# Designing an antibody against a Gleimia phosphotransferase system EIIB

Target, phosphotransferase system EIIB from Gleimia (residues carry no prefix): MLKKEQVQQLIEALGGSDNIEAVEPCITRLRFEIIDPAKVDVAKLRQPLCYGATVLGKAVQVIVGPEAEILLDDFVEQLG

Starting antibody Fv (H: marks the heavy chain and L: the light, each numbered sequentially): VH: EVKLVESGGDLVKPGGSLKLSCAASGFTFSNYYMSWVRQTPDKRLEWVATINGSGDRIYYPDSVKGRFTISRDNAKNTLYLQMSSLKSEDTAMYYCAREIIISPFTMDYWGQGTTVTVSS VL: DIELTQSPSSLTVTAGEKVTMSCKSSQSLFNSDTGVHYLTWYQQKPGQPPKLLIYWASRRASGVPDRFTGSGSGRDFTLTISSVQAEDLAVYYCQNSLNNTVTFGAGTKLELK

Structure prediction before any mutation:
Amino acid sequence: MLKKEQVQQLIEALGGSDNIEAVEPCITRLRFEIIDPAKVDVAKLRQPLCYGATVLGKAVQVIVGPEAEILLDDFVEQLG
Amino acid sequence: EVKLVESGGDLVKPGGSLKLSCAASGFTFSNYYMSWVRQTPDKRLEWVATINGSGDRIYYPDSVKGRFTISRDNAKNTLYLQMSSLKSEDTAMYYCAREIIISPFTMDYWGQGTTVTVSS
Amino acid sequence: DIELTQSPSSLTVTAGEKVTMSCKSSQSLFNSDTGVHYLTWYQQKPGQPPKLLIYWASRRASGVPDRFTGSGSGRDFTLTISSVQAEDLAVYYCQNSLNNTVTFGAGTKLELK
Repeated sequence: MLKKEQVQQLIEALGGSDNIEAVEPCITRLRFEIIDPAKVDVAKLRQPLCYGATVLGKAVQVIVGPEAEILLDDFVEQLG
Repeated sequence: EVKLVESGGDLVKPGGSLKLSCAASGFTFSNYYMSWVRQTPDKRLEWVATINGSGDRIYYPDSVKGRFTISRDNAKNTLYLQMSSLKSEDTAMYYCAREIIISPFTMDYWGQGTTVTVSS
Repeated sequence: DIELTQSPSSLTVTAGEKVTMSCKSSQSLFNSDTGVHYLTWYQQKPGQPPKLLIYWASRRASGVPDRFTGSGSGRDFTLTISSVQAEDLAVYYCQNSLNNTVTFGAGTKLELK
């Protein structure tokens, strides 16, 4: 899966770009601030898209592996 | 195109109050952190306030805490700064700024500013 | 609060020269959980608002020319302009955003001979 396609599908699973207030890297994870947790499709946050996710209220951490920082380039492009 | 337009700057006396507005367009306002940053006459930049997209996280430096209130109306695409107990050191150009999503507290678009002068 | 010291306060250069300016922080701007340095550079031309150049110490913002390079780590950061052009005449500010707190340096003014 291309990194751009992976980022696009992650944004969709998180409820769309308008549902994301912030994203930052954390080693093998991406930490997201979400507006409406009900829009998060937790079932899609698994292999092959990512290694898993934890959801606590509006905080969502997605395990993407050792290239988490590199994926942020595509997030910048797609989120603006 | 992203556009931010501040208004409401004025000449006020010490101890007075003033409300600034910032009209936003060209982006989905409701999911962006927004900030007020001021530039004093000696050209120094000072952070004033930050609010997240949903409005449930708000940040101030000690210098304005208790005197200034940041707020937003996402239905009107408008950011506000309510200022009270104004002092001469609050004299500045006040900028509205949008924060980049991947780096909070990093301002990628700034308005033209509105001038607040606090003087007897 | 984290204090940022920019040096020099002003520079006068000839077009085409390489320019280097410094921003020093009173404490490290590195967050080991995120792996980034929370140091930002802005450019402010006369009569204009600040414009974002560099974030996370070394990432160039969209549309910023390749001649602008941010570098450094920990407490010591540098903005380099590889070949100064006339439109680069401005005041350059560094900014800290570690731990949801924002402070700015006093600026470095770049002038052309």

All structures and outcomes here are computed predictions, and none has been tested by experiment.

## The heavy-chain loops

What does H:Gly53→Ala/H:Ile102→Asp do to the starting design? The glycine's backbone hydrogen-bonds to the target's Glu21, and the isoleucine packs against Val23 and Val76.

The variant comes out far behind in the prediction. No reliable binding arrangement emerges. A charge placed against two valines is a plausible cause, though alanine may also disturb the CDR-H2 loop.

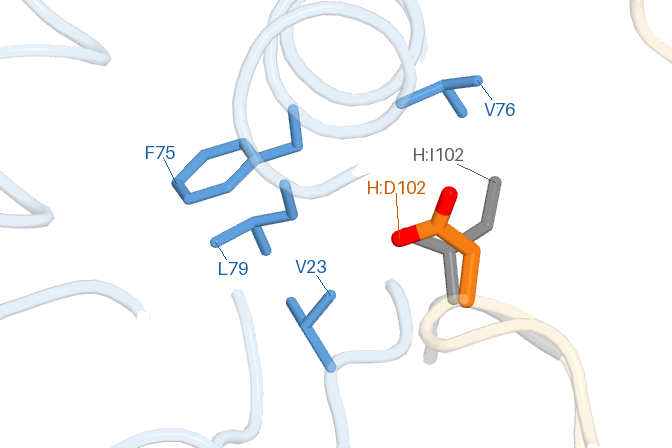
H:Ile102→Asp, overlaid on the earlier pose near Val23, Phe75, Val76 and Leu79, with the old side chain gray, the new one orange and target residues blue. Here and below, any dashes link polar atoms that lie close in one sampled model; some don't hold up in repeat predictions, and the text doesn't count them.

Can H:Phe29→Lys/H:Met107→Pro matter, when neither original residue keeps a contact with the target?

Predicted binding is much stronger, and this variant becomes the current lead. H:Lys29 lies against Ser17 and hydrogen-bonds to the Ile20 backbone, while H:Ser30 and H:Asn31 form bonds with Asp18. H:Asn31 gives up its bonds to Ser17 and Ile20. The rearranged CDR-H1 may explain the gain, but H:Pro107 could help by shaping CDR-H3 without touching the target.

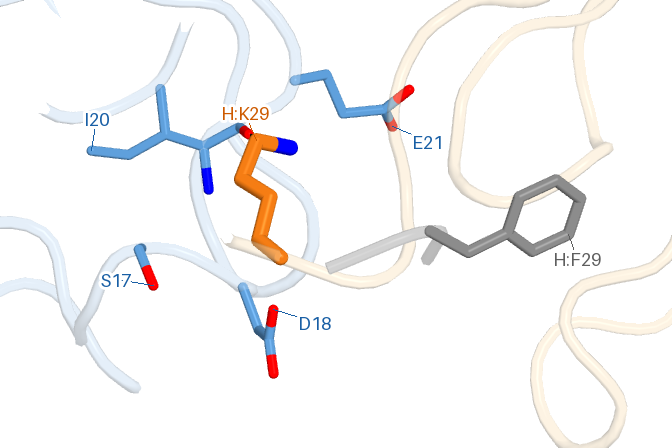
H:Phe29→Lys near Ser17, Asp18, Ile20 and Glu21, with the old binder overlaid on the new pose.

How does H:Gly53→Arg/H:Asp108→Ala/L:Tyr38→Leu fare? In the current lead, the glycine bonds to Glu21, the aspartate grazes Gly80 and the tyrosine hydrogen-bonds to Glu24.

Predicted affinity decreases sharply, and the complex has no dependable pose. Arginine may strain a turn suited to glycine, and leucine cannot supply tyrosine's hydrogen bond. Their effects cannot be separated.

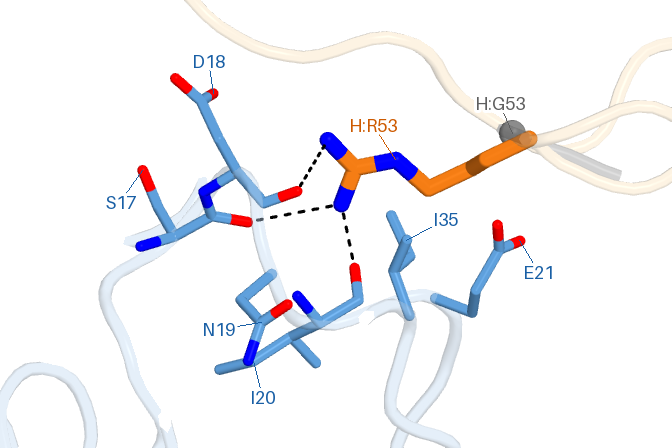
H:Gly53→Arg near Ser17, Asp18, Glu21 and Ile35.

## Around the target's Val23 and Glu33

What follows from H:Tyr33→Phe/H:Ile101→Tyr/H:Ser103→Gly? H:Tyr33 packs against and hydrogen-bonds to Glu33. H:Ile101 rests on Ala22, Leu79 and Gly80, with backbone bonds to Val23 and Gly80, while H:Ser103 only brushes Val23.

This variant is predicted to bind far more weakly. Lacking a hydroxyl, H:Phe33 loses Glu33 and lies against Glu21. H:Tyr101 keeps the Val23 bond but loses the Gly80 bond and Ala22 packing, suggesting that its ring fits poorly. H:Gly103 makes only glancing contact.

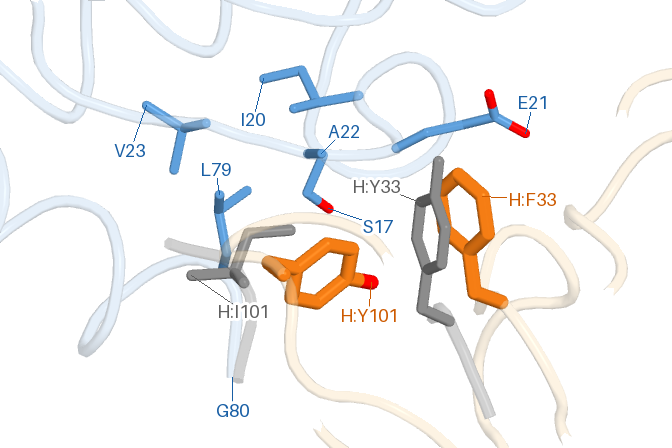
H:Ile101→Tyr/H:Tyr33→Phe near Glu21, Ala22, Val23, Leu79 and Gly80.

Where does H:Ser30→Gly/H:Tyr33→Lys leave the design? The serine's backbone bonds to Asp18, and the tyrosine holds Glu33.

It falls far behind in the prediction, with no trustworthy pose. Lysine could in principle pair with glutamate, but it may be a poor substitute for a ring that both packs and donates a hydrogen bond. Glycine might also loosen CDR-H1.

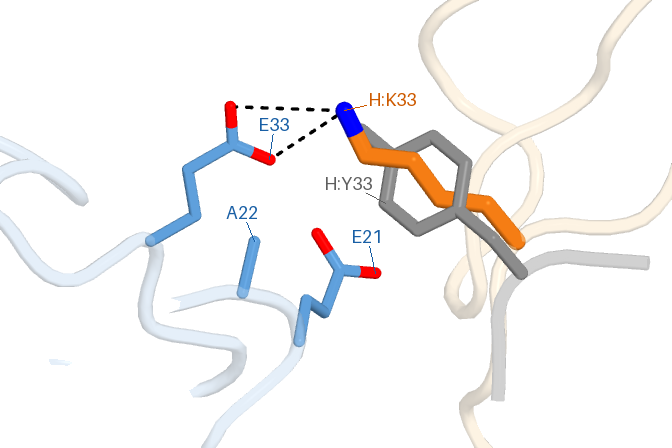
H:Tyr33→Lys near Glu21, Ala22 and Glu33.

What happens with H:Ile101→Tyr/H:Ile102→Leu? The first isoleucine pairs its backbone with Val23 and Gly80, and the second packs against Val23, Leu72 and Val76.

Predicted binding is much weaker. The loop shifts: H:Leu102 takes over the Val23 backbone bond and leaves Leu72 and Val76, while H:Tyr101 reaches the Ser17 backbone. H:Lys29 loses Ser17 and Ile20. Hydrophobic character alone seems insufficient, and shape probably matters too.

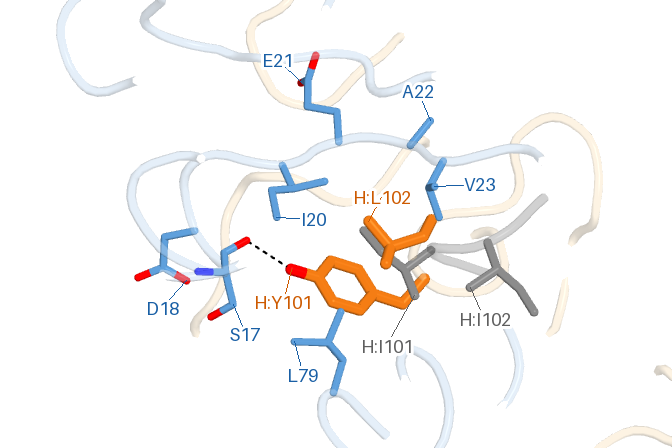
H:Ile102→Leu/H:Ile101→Tyr near Ser17, Ile20, Val23 and Leu79, with the old binder overlaid on the new pose.

And what of H:Ile101→Tyr/H:Asp108→Ser/L:Asp33→Ser? H:Ile101 sits among Ala22, Val23, Leu79 and Gly80. The heavy-chain aspartate skims Gly80, and the light-chain one skims Pro25, Cys26 and Arg31.

Predicted affinity drops steeply. H:Tyr101 bonds to the Ile20 backbone but loses the backbone pairing with Val23 and Gly80, and neither serine makes a firm contact. Tyrosine here has now accompanied large losses with different partners, which suggests it is too bulky.

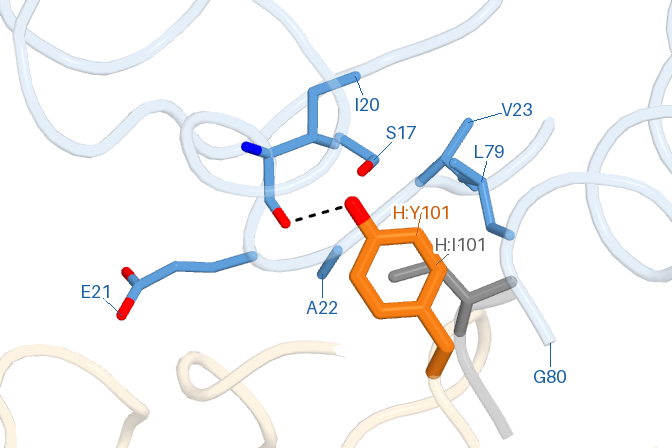
H:Ile101→Tyr near Ile20, Glu21, Val23, Leu79 and Gly80.

## The Val76 helix and the Glu21 strand

How does the design respond to L:Tyr55→Leu/L:Val102→Ile? The framework tyrosine just reaches Val76, and the CDR-L3 valine has no lasting target contact.

The variant comes out ahead in the prediction and becomes the current lead. Neither new residue holds a contact with the target, so the contacts do not explain the gain. Altered packing within the antibody is one possibility.

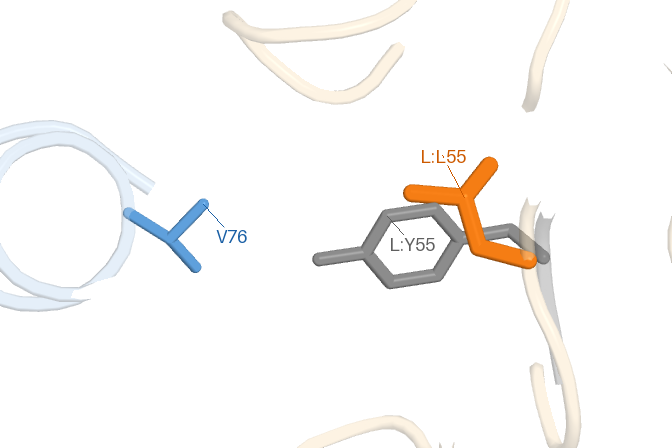
L:Tyr55→Leu near Val76.

What is the effect of H:Arg57→Lys/H:Ile102→Lys? The arginine forms salt bridges with Glu21 and Glu33, and the isoleucine packs against Leu72 and Val76.

The pair is predicted to bind much more weakly. H:Lys57 bridges only to Glu33. H:Lys102 keeps the packing and adds a salt bridge to Asp73, but H:Tyr32 loses Leu79. The new bridge may not repay the lost contacts or the cost of a charge beside a hydrophobic patch.

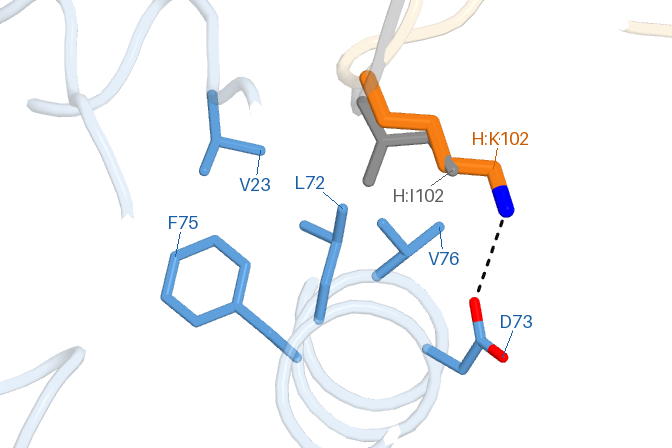
H:Ile102→Lys near Val23, Leu72, Asp73 and Val76.

How does H:Gly53→Arg/H:Asp108→Ser/L:Thr34→Ser compare? All three original residues touch the target lightly: the glycine at Glu21, the aspartate at Gly80, and the threonine around Glu24 and Pro25.

It lands far behind in the prediction. H:Arg53 forms a salt bridge with Asp18 and packs against Glu21 and Ile35, while the serines add nothing firm. However, the H:Lys29 bond to Ile20 and the H:Ser30 bond to Asp18 disappear. The arginine may gain its contacts by displacing CDR-H1.

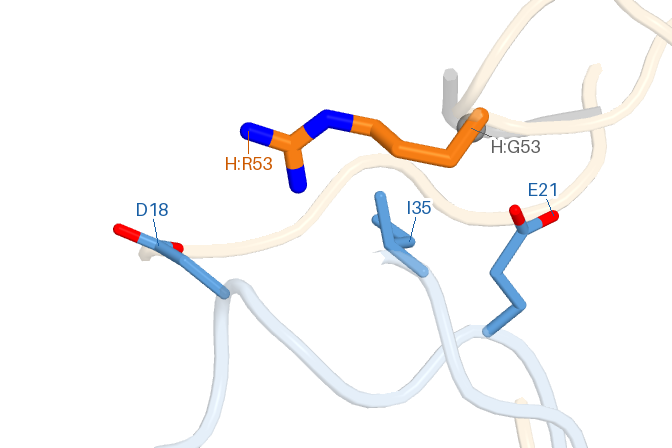
H:Gly53→Arg near Asp18, Glu21 and Ile35.

What comes of H:Gly53→Pro/H:Asp108→Arg? These replace the same light contacts with Glu21 and Gly80.

Predicted affinity decreases greatly. H:Pro53 packs against Glu21 and H:Arg108 grazes Val76 and Gly80, but the same CDR-H1 bonds are lost. Every variant replacing H:Gly53 has fared badly, suggesting little room for a side chain there, although none changes it alone.

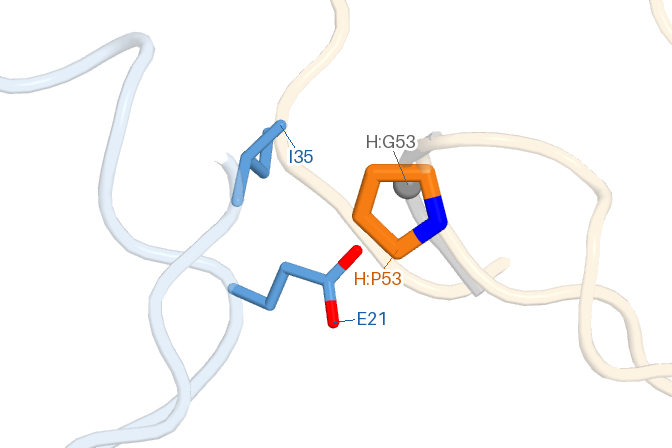
H:Gly53→Pro near Glu21 and Ile35.

## The Leu79 patch and the interface rim

What does H:Glu99→Gly/H:Ile101→Val/H:Asp108→Ala bring? The glutamate has no stable target contact and the aspartate grazes Gly80. The isoleucine packs against Ala22, Leu79 and Gly80 and pairs its backbone with Val23 and Gly80.

This variant is predicted to bind more tightly and takes over as the current lead. H:Val101 preserves those contacts and also packs against Val23. H:Lys29 gains Leu79 and H:Tyr32 gains Gly80, while H:Ile100 leaves Val76. The smaller valine may seat the loop better, and shedding two acids may suit this acidic surface, though neither effect is isolated. H:Ala108 is evidently tolerable, so the earlier loss involving it probably arose from its partners.

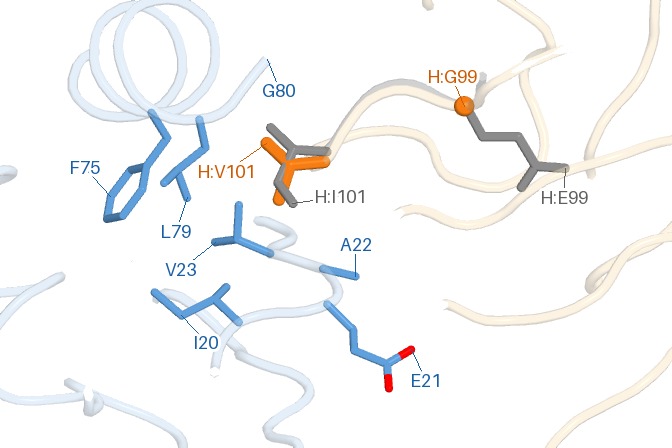
H:Ile101→Val/H:Glu99→Gly near Ala22, Val23, Leu79 and Gly80.

What happens under H:Val101→Ile/L:Asp33→Asn/L:Thr34→Asn? The valine sits between Val23 and Leu79, the aspartate brushes Pro25, Cys26, Ile27 and Arg31, and the threonine packs against Glu24.

Predicted binding becomes far weaker. H:Ile101 keeps the backbone bonds and spreads onto Ile20 and Glu21, while H:Lys29 loses Ser17, Ile20 and Leu79. L:Asn33 only grazes Cys26, and L:Asn34 lies against Pro25. Isoleucine may crowd the lysine, but the two coexisted in earlier leads, so the light-chain mutations may share the blame.

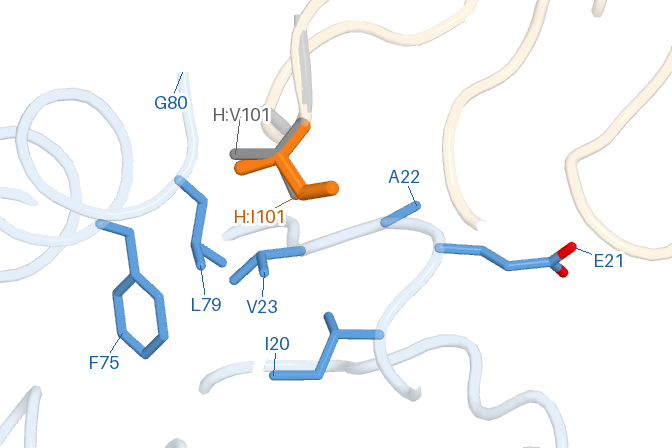
H:Val101→Ile near Ile20, Glu21, Ala22, Val23 and Leu79.

How does H:Ser30→Ile/L:Arg59→Lys turn out? The serine bonds to Asp18 through both backbone and side chain, and the arginine forms a salt bridge with Asp73.

Predicted affinity is essentially unchanged, and the mutations are not carried forward. H:Ile30 keeps the backbone bond and trades the hydroxyl's bond for packing, while L:Lys59 retains the salt bridge. Preserving these interactions probably explains the tolerance.

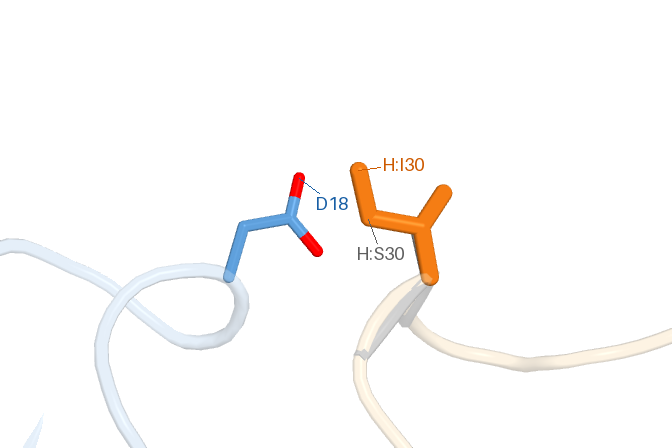
H:Ser30→Ile near Asp18.

What results from H:Tyr33→His/L:Arg59→Asp? The tyrosine hydrogen-bonds to Glu33, and the arginine pairs with Asp73.

The variant comes out far behind in the prediction, without a credible pose. Aspartate would be expected to repel Asp73, and the shorter histidine may not reach Glu33. Either could contribute.

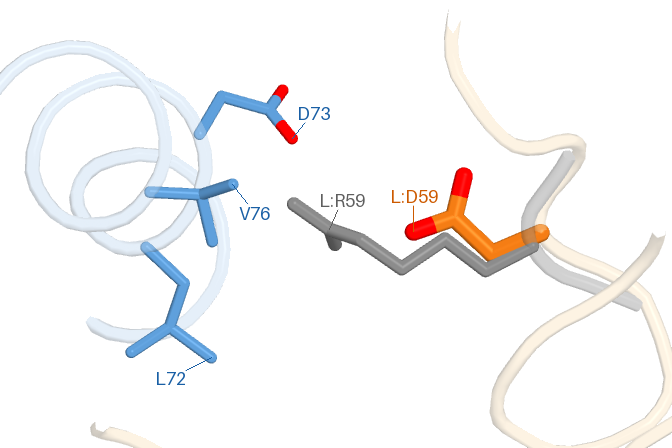
L:Arg59→Asp near Leu72, Asp73 and Val76, overlaid on the earlier pose.

## What the target wants from a binder

The best design carries H:Phe29→Lys/H:Glu99→Gly/H:Ile101→Val/H:Met107→Pro/H:Asp108→Ala/L:Tyr55→Leu/L:Val102→Ile. It comes out far ahead of the start in the prediction, with a confidently modelled interface.

Its sequence: VH: EVKLVESGGDLVKPGGSLKLSCAASGFTKSNYYMSWVRQTPDKRLEWVATINGSGDRIYYPDSVKGRFTISRDNAKNTLYLQMSSLKSEDTAMYYCARGIVISPFTPAYWGQGTTVTVSS VL: DIELTQSPSSLTVTAGEKVTMSCKSSQSLFNSDTGVHYLTWYQQKPGQPPKLLILWASRRASGVPDRFTGSGSGRDFTLTISSVQAEDLAVYYCQNSLNNTITFGAGTKLELK

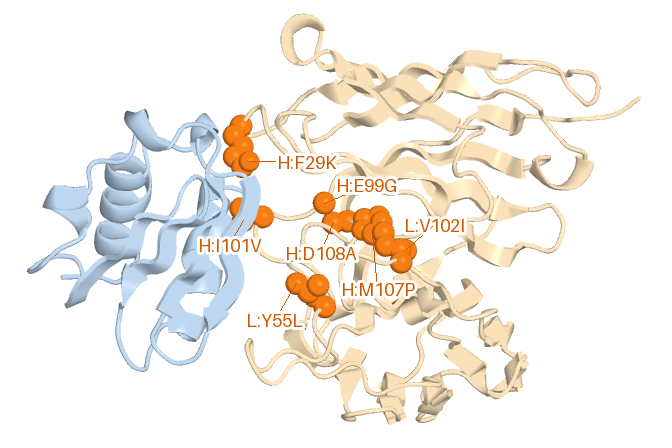
The whole final complex, with the target pale blue, the binder pale orange and side chains that differ from the start as orange spheres.

Since every variant combines mutations, single-position preferences are inferences. At the center, the predictions favor compact, branched hydrophobic side chains. H:Val101 packs against Ala22, Val23 and Leu79 while its backbone pairs with Val23 and Gly80, and H:Ile102 covers Leu72 and Val76. L:Trp56 extends the packing to Pro25.

Around this core, they favor hydrogen-bond donors and well-placed positive charges: H:Lys29 at the Ile20 backbone, the H:Ser30 backbone at Asp18, H:Asn52 and H:Ser54 at Glu21, H:Tyr33 at Glu33, and arginine or lysine at L:59 facing Asp73. H:Asp56 supplies the opposite charge for the target's Lys58.

The predictions argue against tyrosine at H:101, a charge at H:102, an acid at L:59, and replacing H:Gly53 or H:Tyr33. They also warn against adding a salt bridge at the cost of the established CDR-H1 contacts.